# An antibody Fv against a heme-binding protein from Marinobacter nauticus

An isoleucine ends the target sequence, at the tip of a loop that lay between the heavy and light chains of the starting antibody. The target was a heme-binding protein from Marinobacter nauticus, and the site also included nearby loops and helices. All structures and binding effects here were computed and would need testing in the laboratory.

Target sequence: MQLVQAAVAKAEALDLKIAVSLASPSGEVVAFVKMHGALLVSVEMSEIKARSAAGLGIDAEVTEKMLDSFPLRVRDGLLRTKSVCLVRGGLPIFYKGALVGGMGVSGGTEEQDLECARESLCSVPDFSTRPI

Starting Fv: VH: DVQLQESGPSLVKPSQTLSLTCSVTGDSVSTGYWSWIRKFPGNRLEYMGYVYRNLYIDYNPSLKSRISITRDTSKNQYYLDLNSVTTEDTATYYCANGMFRYWGQGTLVTVSA VL: DIVLTQSPATLSVTPGNSVSLSCRASQSISRELHWYQQKSHESPRLLIKYASHRLSGIPSRFRGRGRGTRFRLSINSVETEDFGMYFCQQAYSEPFTFGGGTKLEIK

Numbering is sequential along each chain. Antibody residues are marked heavy or light, and unmarked residues belong to the target. Each variant carried one replacement and was compared with the reference, the best design up to that point.

## The charged helix and the interface edges

Light E32G removed a CDR-L1 glutamate that formed a salt bridge with R118 and lay against C122. The variant was expected to be a much weaker binder. The model could not place it reliably, so its contacts were unknown. Glycine offers neither charge nor side-chain surface and can loosen a loop, any of which may have mattered.

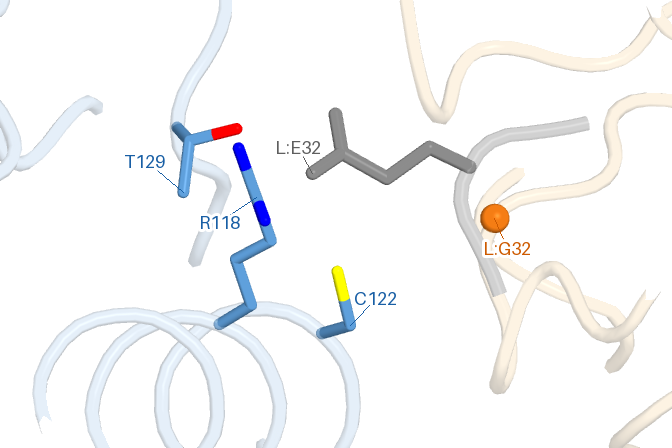
Light E32G is shown near R118, C122 and T129, with the old side chain gray, the new one orange and target residues blue. Throughout, dashed lines are the polar contacts of just the one model drawn; the text counts only contacts that most of the models share.

Heavy L55F replaced a CDR-H2 leucine that rested on M66. Predicted affinity was essentially unchanged, and the starting design remained the reference. Phenylalanine touched the same methionine and gained no other partner, suggesting that either hydrophobic side chain could cover this spot.

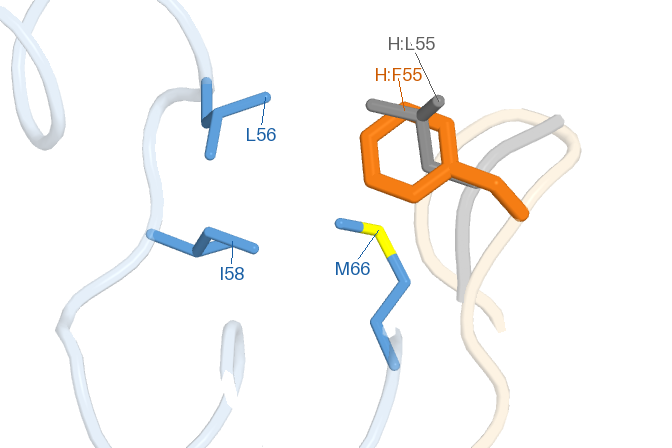
Heavy L55F is shown with L56, I58 and M66.

In CDR-H3, heavy F100P replaced a phenylalanine that only grazed I132. This was expected to reduce affinity. Proline was just as peripheral, while heavy R101 gained contact with I132 and light K49 lost its packing there. The contacts did not clearly explain the result, though proline may have constrained the loop unfavorably.

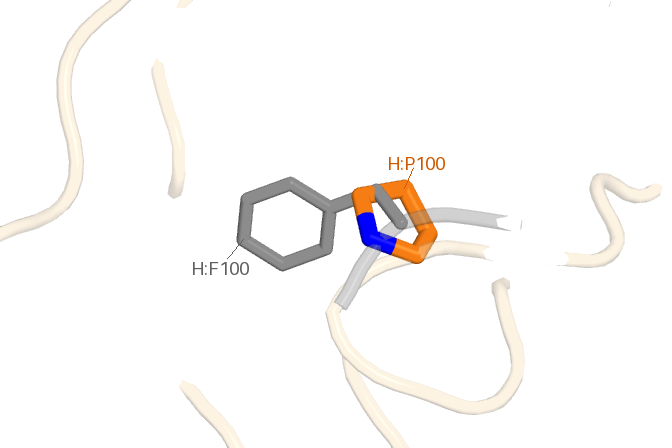
Heavy F100P is shown with no target residue near enough to draw.

Light S30Q lengthened a CDR-L1 serine that had no consistent contact with the target. The replacement was expected to enhance affinity, and the variant became the reference. Glutamine hydrogen-bonded to the backbone of E115 and lay against E115 and R118, while light R31 gained contact with S123. The longer polar side chain probably bridged a gap that serine could not.

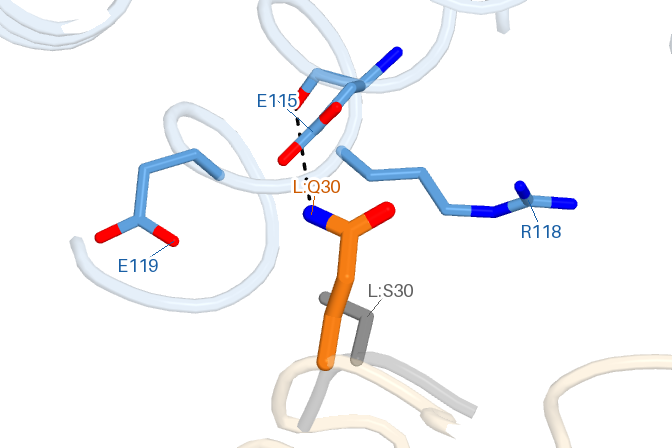
Light S30Q is shown beside E115, R118 and E119.

## The terminal loop and its neighbors

Heavy Y52F removed the hydroxyl from a CDR-H2 tyrosine that hydrogen-bonded to the backbone of L56 and touched I58. A weaker binder was expected. The ring still met I58, but the hydrogen bond was gone. Because the side chains differ only by that hydroxyl, the lost bond was the likely cause.

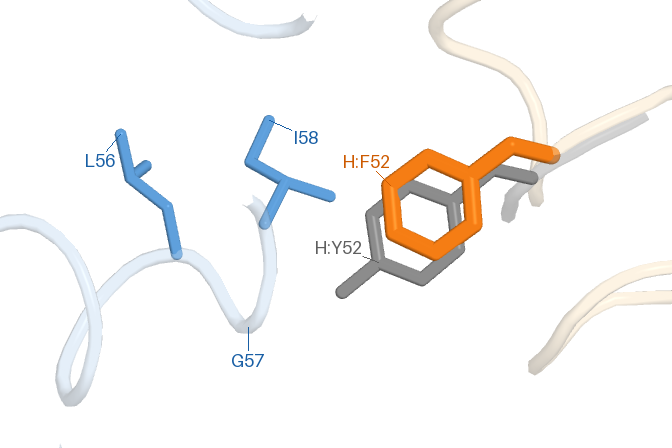
Heavy Y52F is shown with L56, G57 and I58.

Light A91G trimmed a CDR-L3 alanine that made only glancing contact with R130. This variant was expected to be a stronger binder and became the reference, with light Q30 retained. The glycine backbone hydrogen-bonded to R130. Further hydrogen bonds joined the backbones of heavy G98 and I132, light E32 and T129, and light Y50 and the R130 backbone, although light H53 left S123. Removing the methyl group may have let the terminal loop settle closer to both chains.

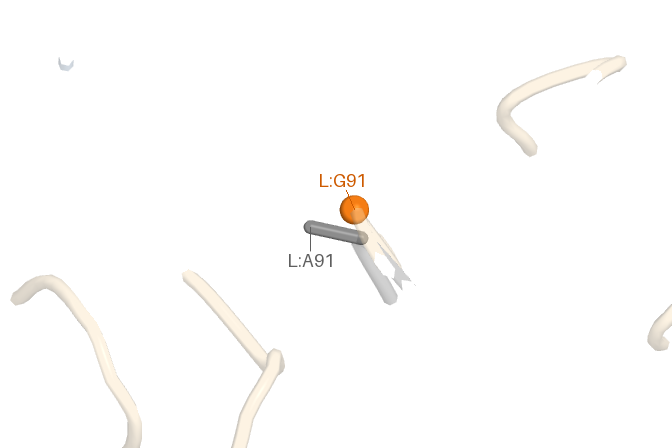
Light A91G is shown with no target residue within drawing range.

Heavy M99G removed a CDR-H3 methionine that lay along R130 and P131. It was expected to reduce affinity. Glycine merely brushed P131 and I132. The hydrogen bonds from heavy G98 to I132 and from light E32 to T129 disappeared, as did the contact of light H34 with I132. New contacts, including one from heavy N97 to the P131 backbone, apparently could not replace the methionine's support for the loop.

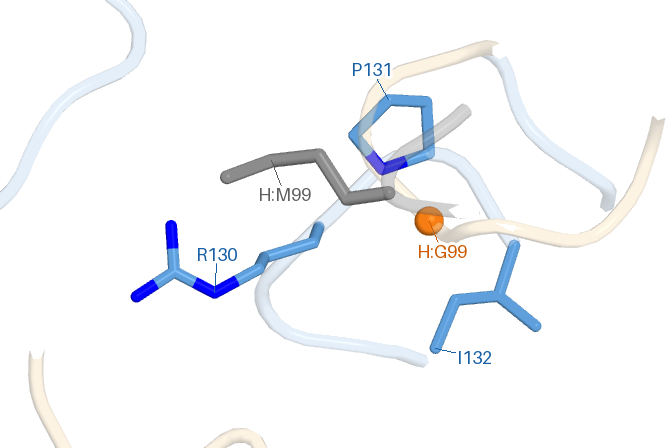
Heavy M99G is shown with R130, P131 and I132.

Light F96M exchanged a CDR-L3 ring resting against R130 for a flexible side chain. Affinity was expected to stay about the same, and the reference was kept. Methionine scarcely reached R130, and a backbone hydrogen bond from light Y92 to that arginine was lost, while heavy Y52 gained contact with G57. Close packing by this ring therefore seemed dispensable.

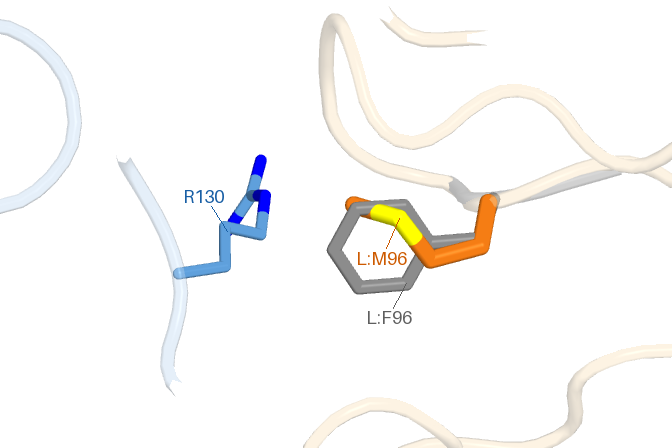
Light F96M is shown next to R130.

Heavy Y33I replaced a CDR-H1 tyrosine that hydrogen-bonded to the backbone of G57 and leaned on P131. The variant was expected to bind more weakly. Isoleucine kept the P131 contact but could not bond to G57. The hydrogen bonds from heavy G98 to I132 and from light Y50 to R130 also vanished. Tyrosine probably helped seat the terminal loop by spanning both parts of the site.

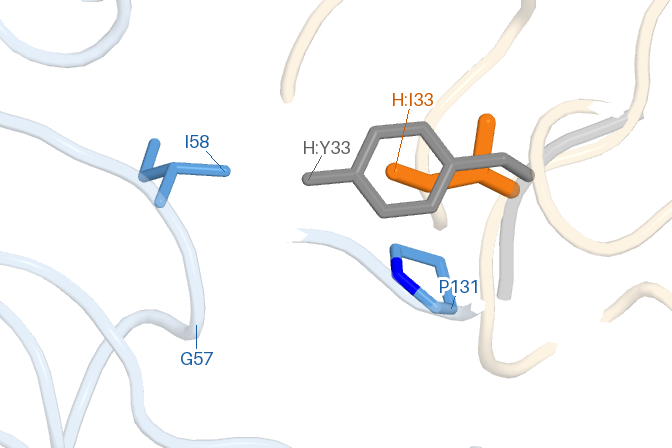
Heavy Y33I is shown with G57, I58 and P131.

## Light-chain tyrosines along the helix and loop

Light Y92D put an acid in place of a CDR-L3 tyrosine that lay against R118 and hydrogen-bonded through its backbone to R130. A large reduction in affinity was expected. Aspartate kept the backbone bond and formed a salt bridge with R118, but lost the packing. Light Q30 also lost its hydrogen bond to E115, and light E32 its bond to T129. Since light E32 already paired with R118, another acid may have added little to offset the missing ring.

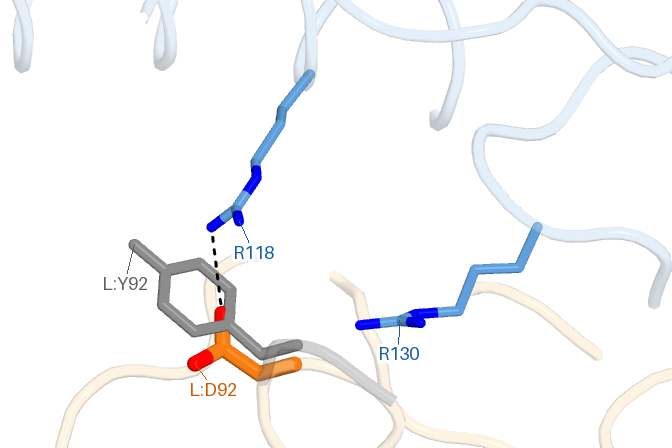
Light Y92D is shown with R118 and R130.

Light Y92E placed a longer acid at the same tyrosine between R118 and R130. This too was expected to reduce affinity, though less severely. Glutamate formed the salt bridge and preserved both the R118 packing and the backbone bond to R130, but light Q30 again lost its bond to E115. Together, these variants suggested that covering R118 mattered more here than matching its charge.

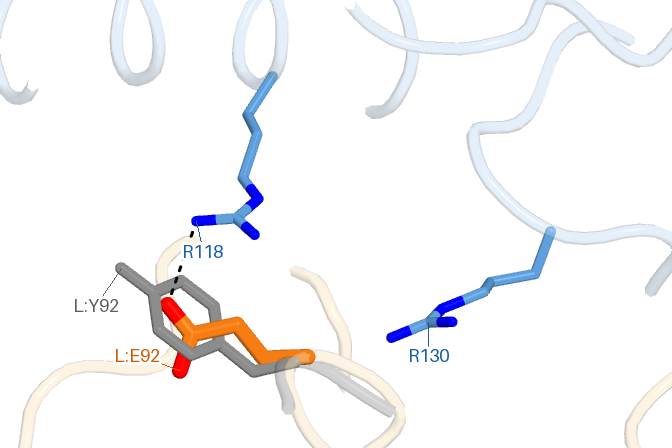
Light Y92E is shown alongside R118 and R130.

Light Y50K replaced a CDR-L2 tyrosine that touched C122, S128 and I132 and hydrogen-bonded to T129 and the backbones of T129 and R130. The variant was expected to be a far weaker binder. Lysine only touched S128 and bonded to the F127 backbone. Heavy G98 lost its bond to I132, and light Q30 lost hold of E115. A narrow, flexible side chain probably could not brace helix and loop as the ring and hydroxyl had.

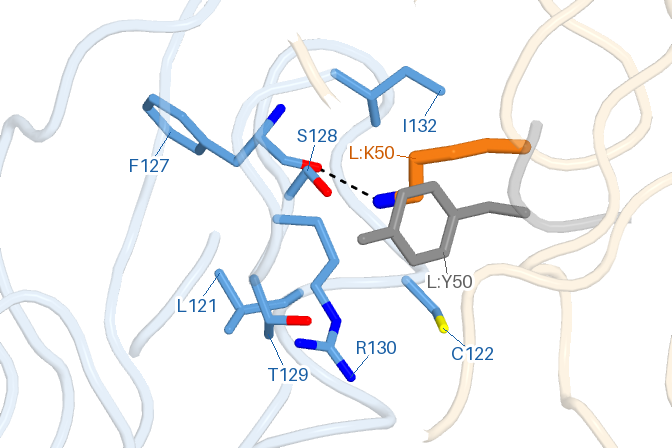
Light Y50K is shown with C122, F127, S128, T129, R130 and I132 among the nearby target residues.

## Heavy-chain loops at the terminus and the hydrophobic patch

Heavy G98R added a long side chain to a CDR-H3 position whose only contact was a backbone-to-backbone hydrogen bond with I132. It was expected to enhance affinity and joined light Q30 and light G91 in a new reference. Arginine preserved that bond, lay against P131 and hydrogen-bonded to its backbone. Heavy R101 also came against I132, and light E32 against T129. The gain probably came from gripping more of the loop without disturbing the existing backbone pairing.

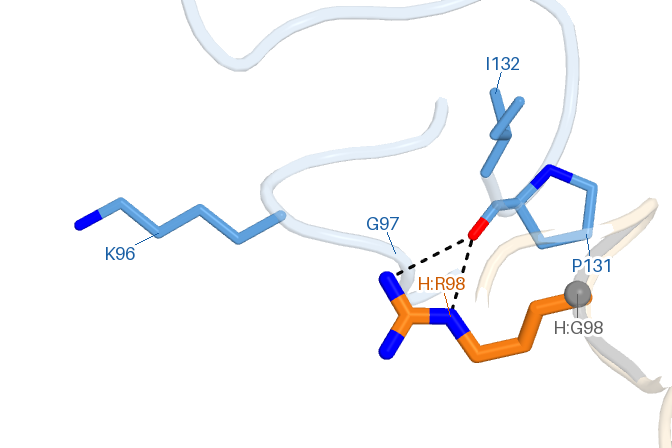
Heavy G98R is shown with K96, G97, P131 and I132.

Heavy Y56F took the hydroxyl from a CDR-H2 tyrosine that covered V62, K65 and M66. No appreciable change in affinity was expected, so the reference stood. Phenylalanine covered the same residues, and the model also showed light R67 pairing with E119. Unlike that of heavy Y52, this hydroxyl had no hydrogen bond to the target to lose.

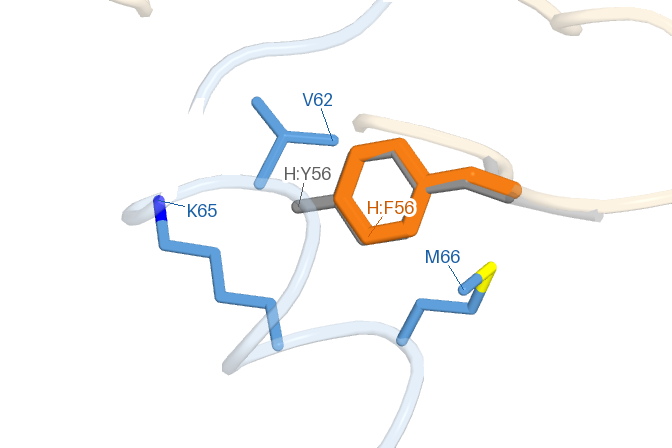
Heavy Y56F is shown with V62, K65 and M66.

Heavy Y56I put a branched aliphatic side chain in place of that same ring over V62, K65 and M66. The replacement was expected to reduce affinity. Isoleucine touched I58 and M66 but no longer reached V62 or K65. Salt bridges from heavy D58 to K65 and from light R67 to E119 apparently did not compensate. The patch seemed to favor a broad aromatic face over hydrophobicity alone.

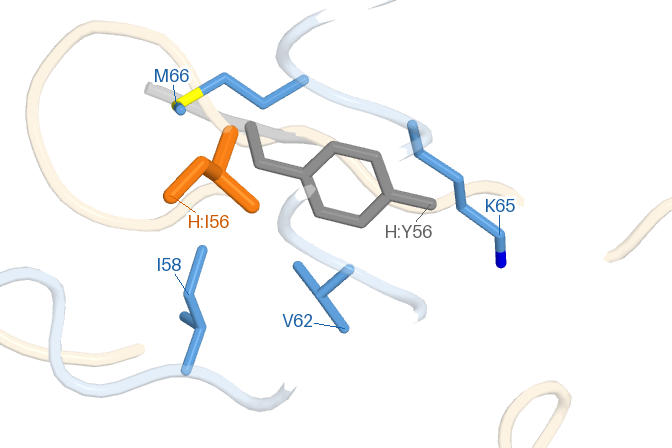
Heavy Y56I is shown with I58, V62, K65 and M66.

Heavy R98Y replaced the arginine that lay against P131 and hydrogen-bonded to the backbones of P131 and I132. A much weaker binder was expected. Tyrosine still touched P131, but the hydrogen bonds were lost, along with the packing of light E32 against T129. Even glycine had maintained the I132 bond, so the rigid ring may have pushed the backbones out of alignment.

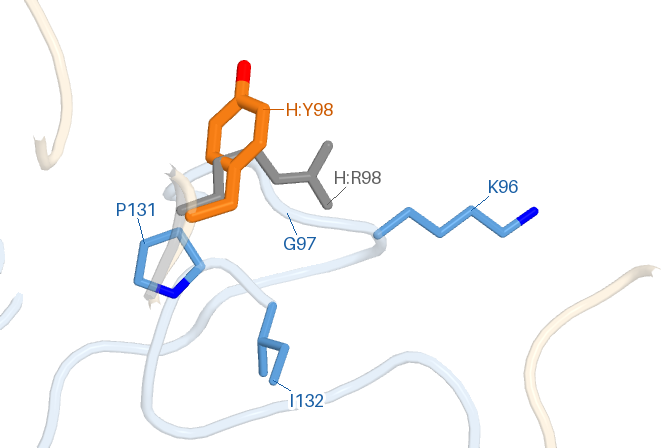
Heavy R98Y is shown with K96, G97, P131 and I132.

Heavy Y52G removed the whole side chain that bonded to the L56 backbone and touched I58. This was expected to reduce affinity. Glycine made no lasting contact, heavy L55 left M66, and heavy Y56 left K65. New contacts from heavy Y33 to F94 and from heavy R53 to L99 suggested a shifted heavy chain. As with phenylalanine at this position, the missing hydrogen bond probably contributed.

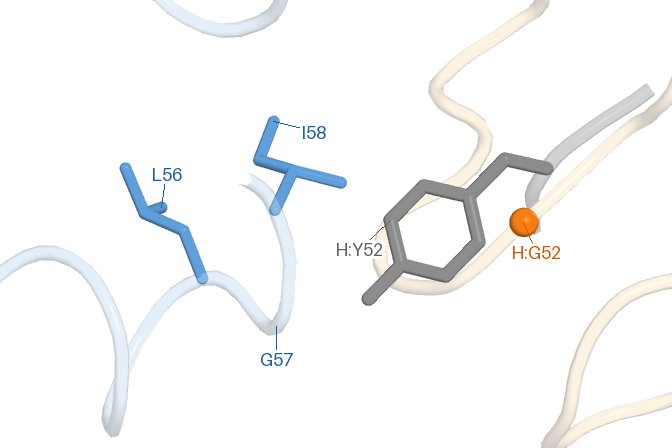
Heavy Y52G is shown with L56, G57 and I58.

## The assembled interface

The best design combined light S30Q, light A91G and heavy G98R. It was expected to be a much stronger binder than the starting Fv, and its interface was modelled with confidence.

Final Fv: VH: DVQLQESGPSLVKPSQTLSLTCSVTGDSVSTGYWSWIRKFPGNRLEYMGYVYRNLYIDYNPSLKSRISITRDTSKNQYYLDLNSVTTEDTATYYCANRMFRYWGQGTLVTVSA VL: DIVLTQSPATLSVTPGNSVSLSCRASQSIQRELHWYQQKSHESPRLLIKYASHRLSGIPSRFRGRGRGTRFRLSINSVETEDFGMYFCQQGYSEPFTFGGGTKLEIK

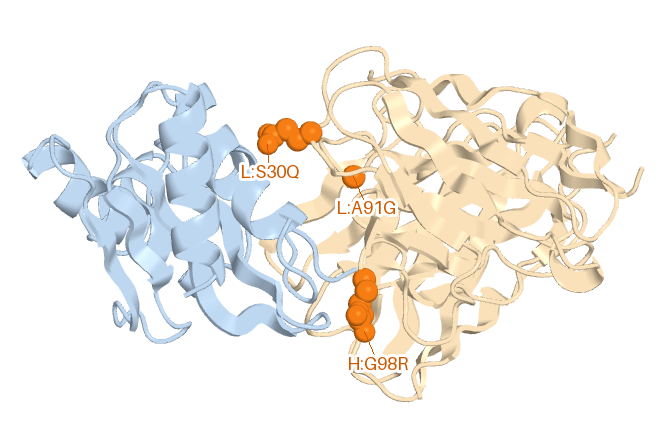
The final complex is shown with the target pale blue, the Fv pale orange and the side chains that differ from the start as orange spheres.

The predictions favored a close hold on the terminal loop, from T129 to I132, with many of the hydrogen bonds directed at its backbone. That called for tyrosine at light 50 and heavy 33, a long, flexible hydrogen-bond donor such as arginine at heavy 98, methionine's bulk at heavy 99, and the room left by glycine at light 91.

Along the charged helix, they favored an acid at light 32 to pair with R118, a ring at light 92 to cover it, and glutamine at light 30 to reach E115. Across the site, heavy 52 needed its tyrosine hydroxyl for the L56 backbone, while heavy 56 needed an aromatic face with or without a hydroxyl. Heavy 55 and light 96 tolerated the hydrophobic alternatives tried.

The predictions argued against trading these tyrosines for charged or smaller aliphatic side chains, even when new salt bridges appeared. They also disfavored tyrosine at heavy 98, proline at heavy 100, and glycine wherever a side chain already held the target firmly.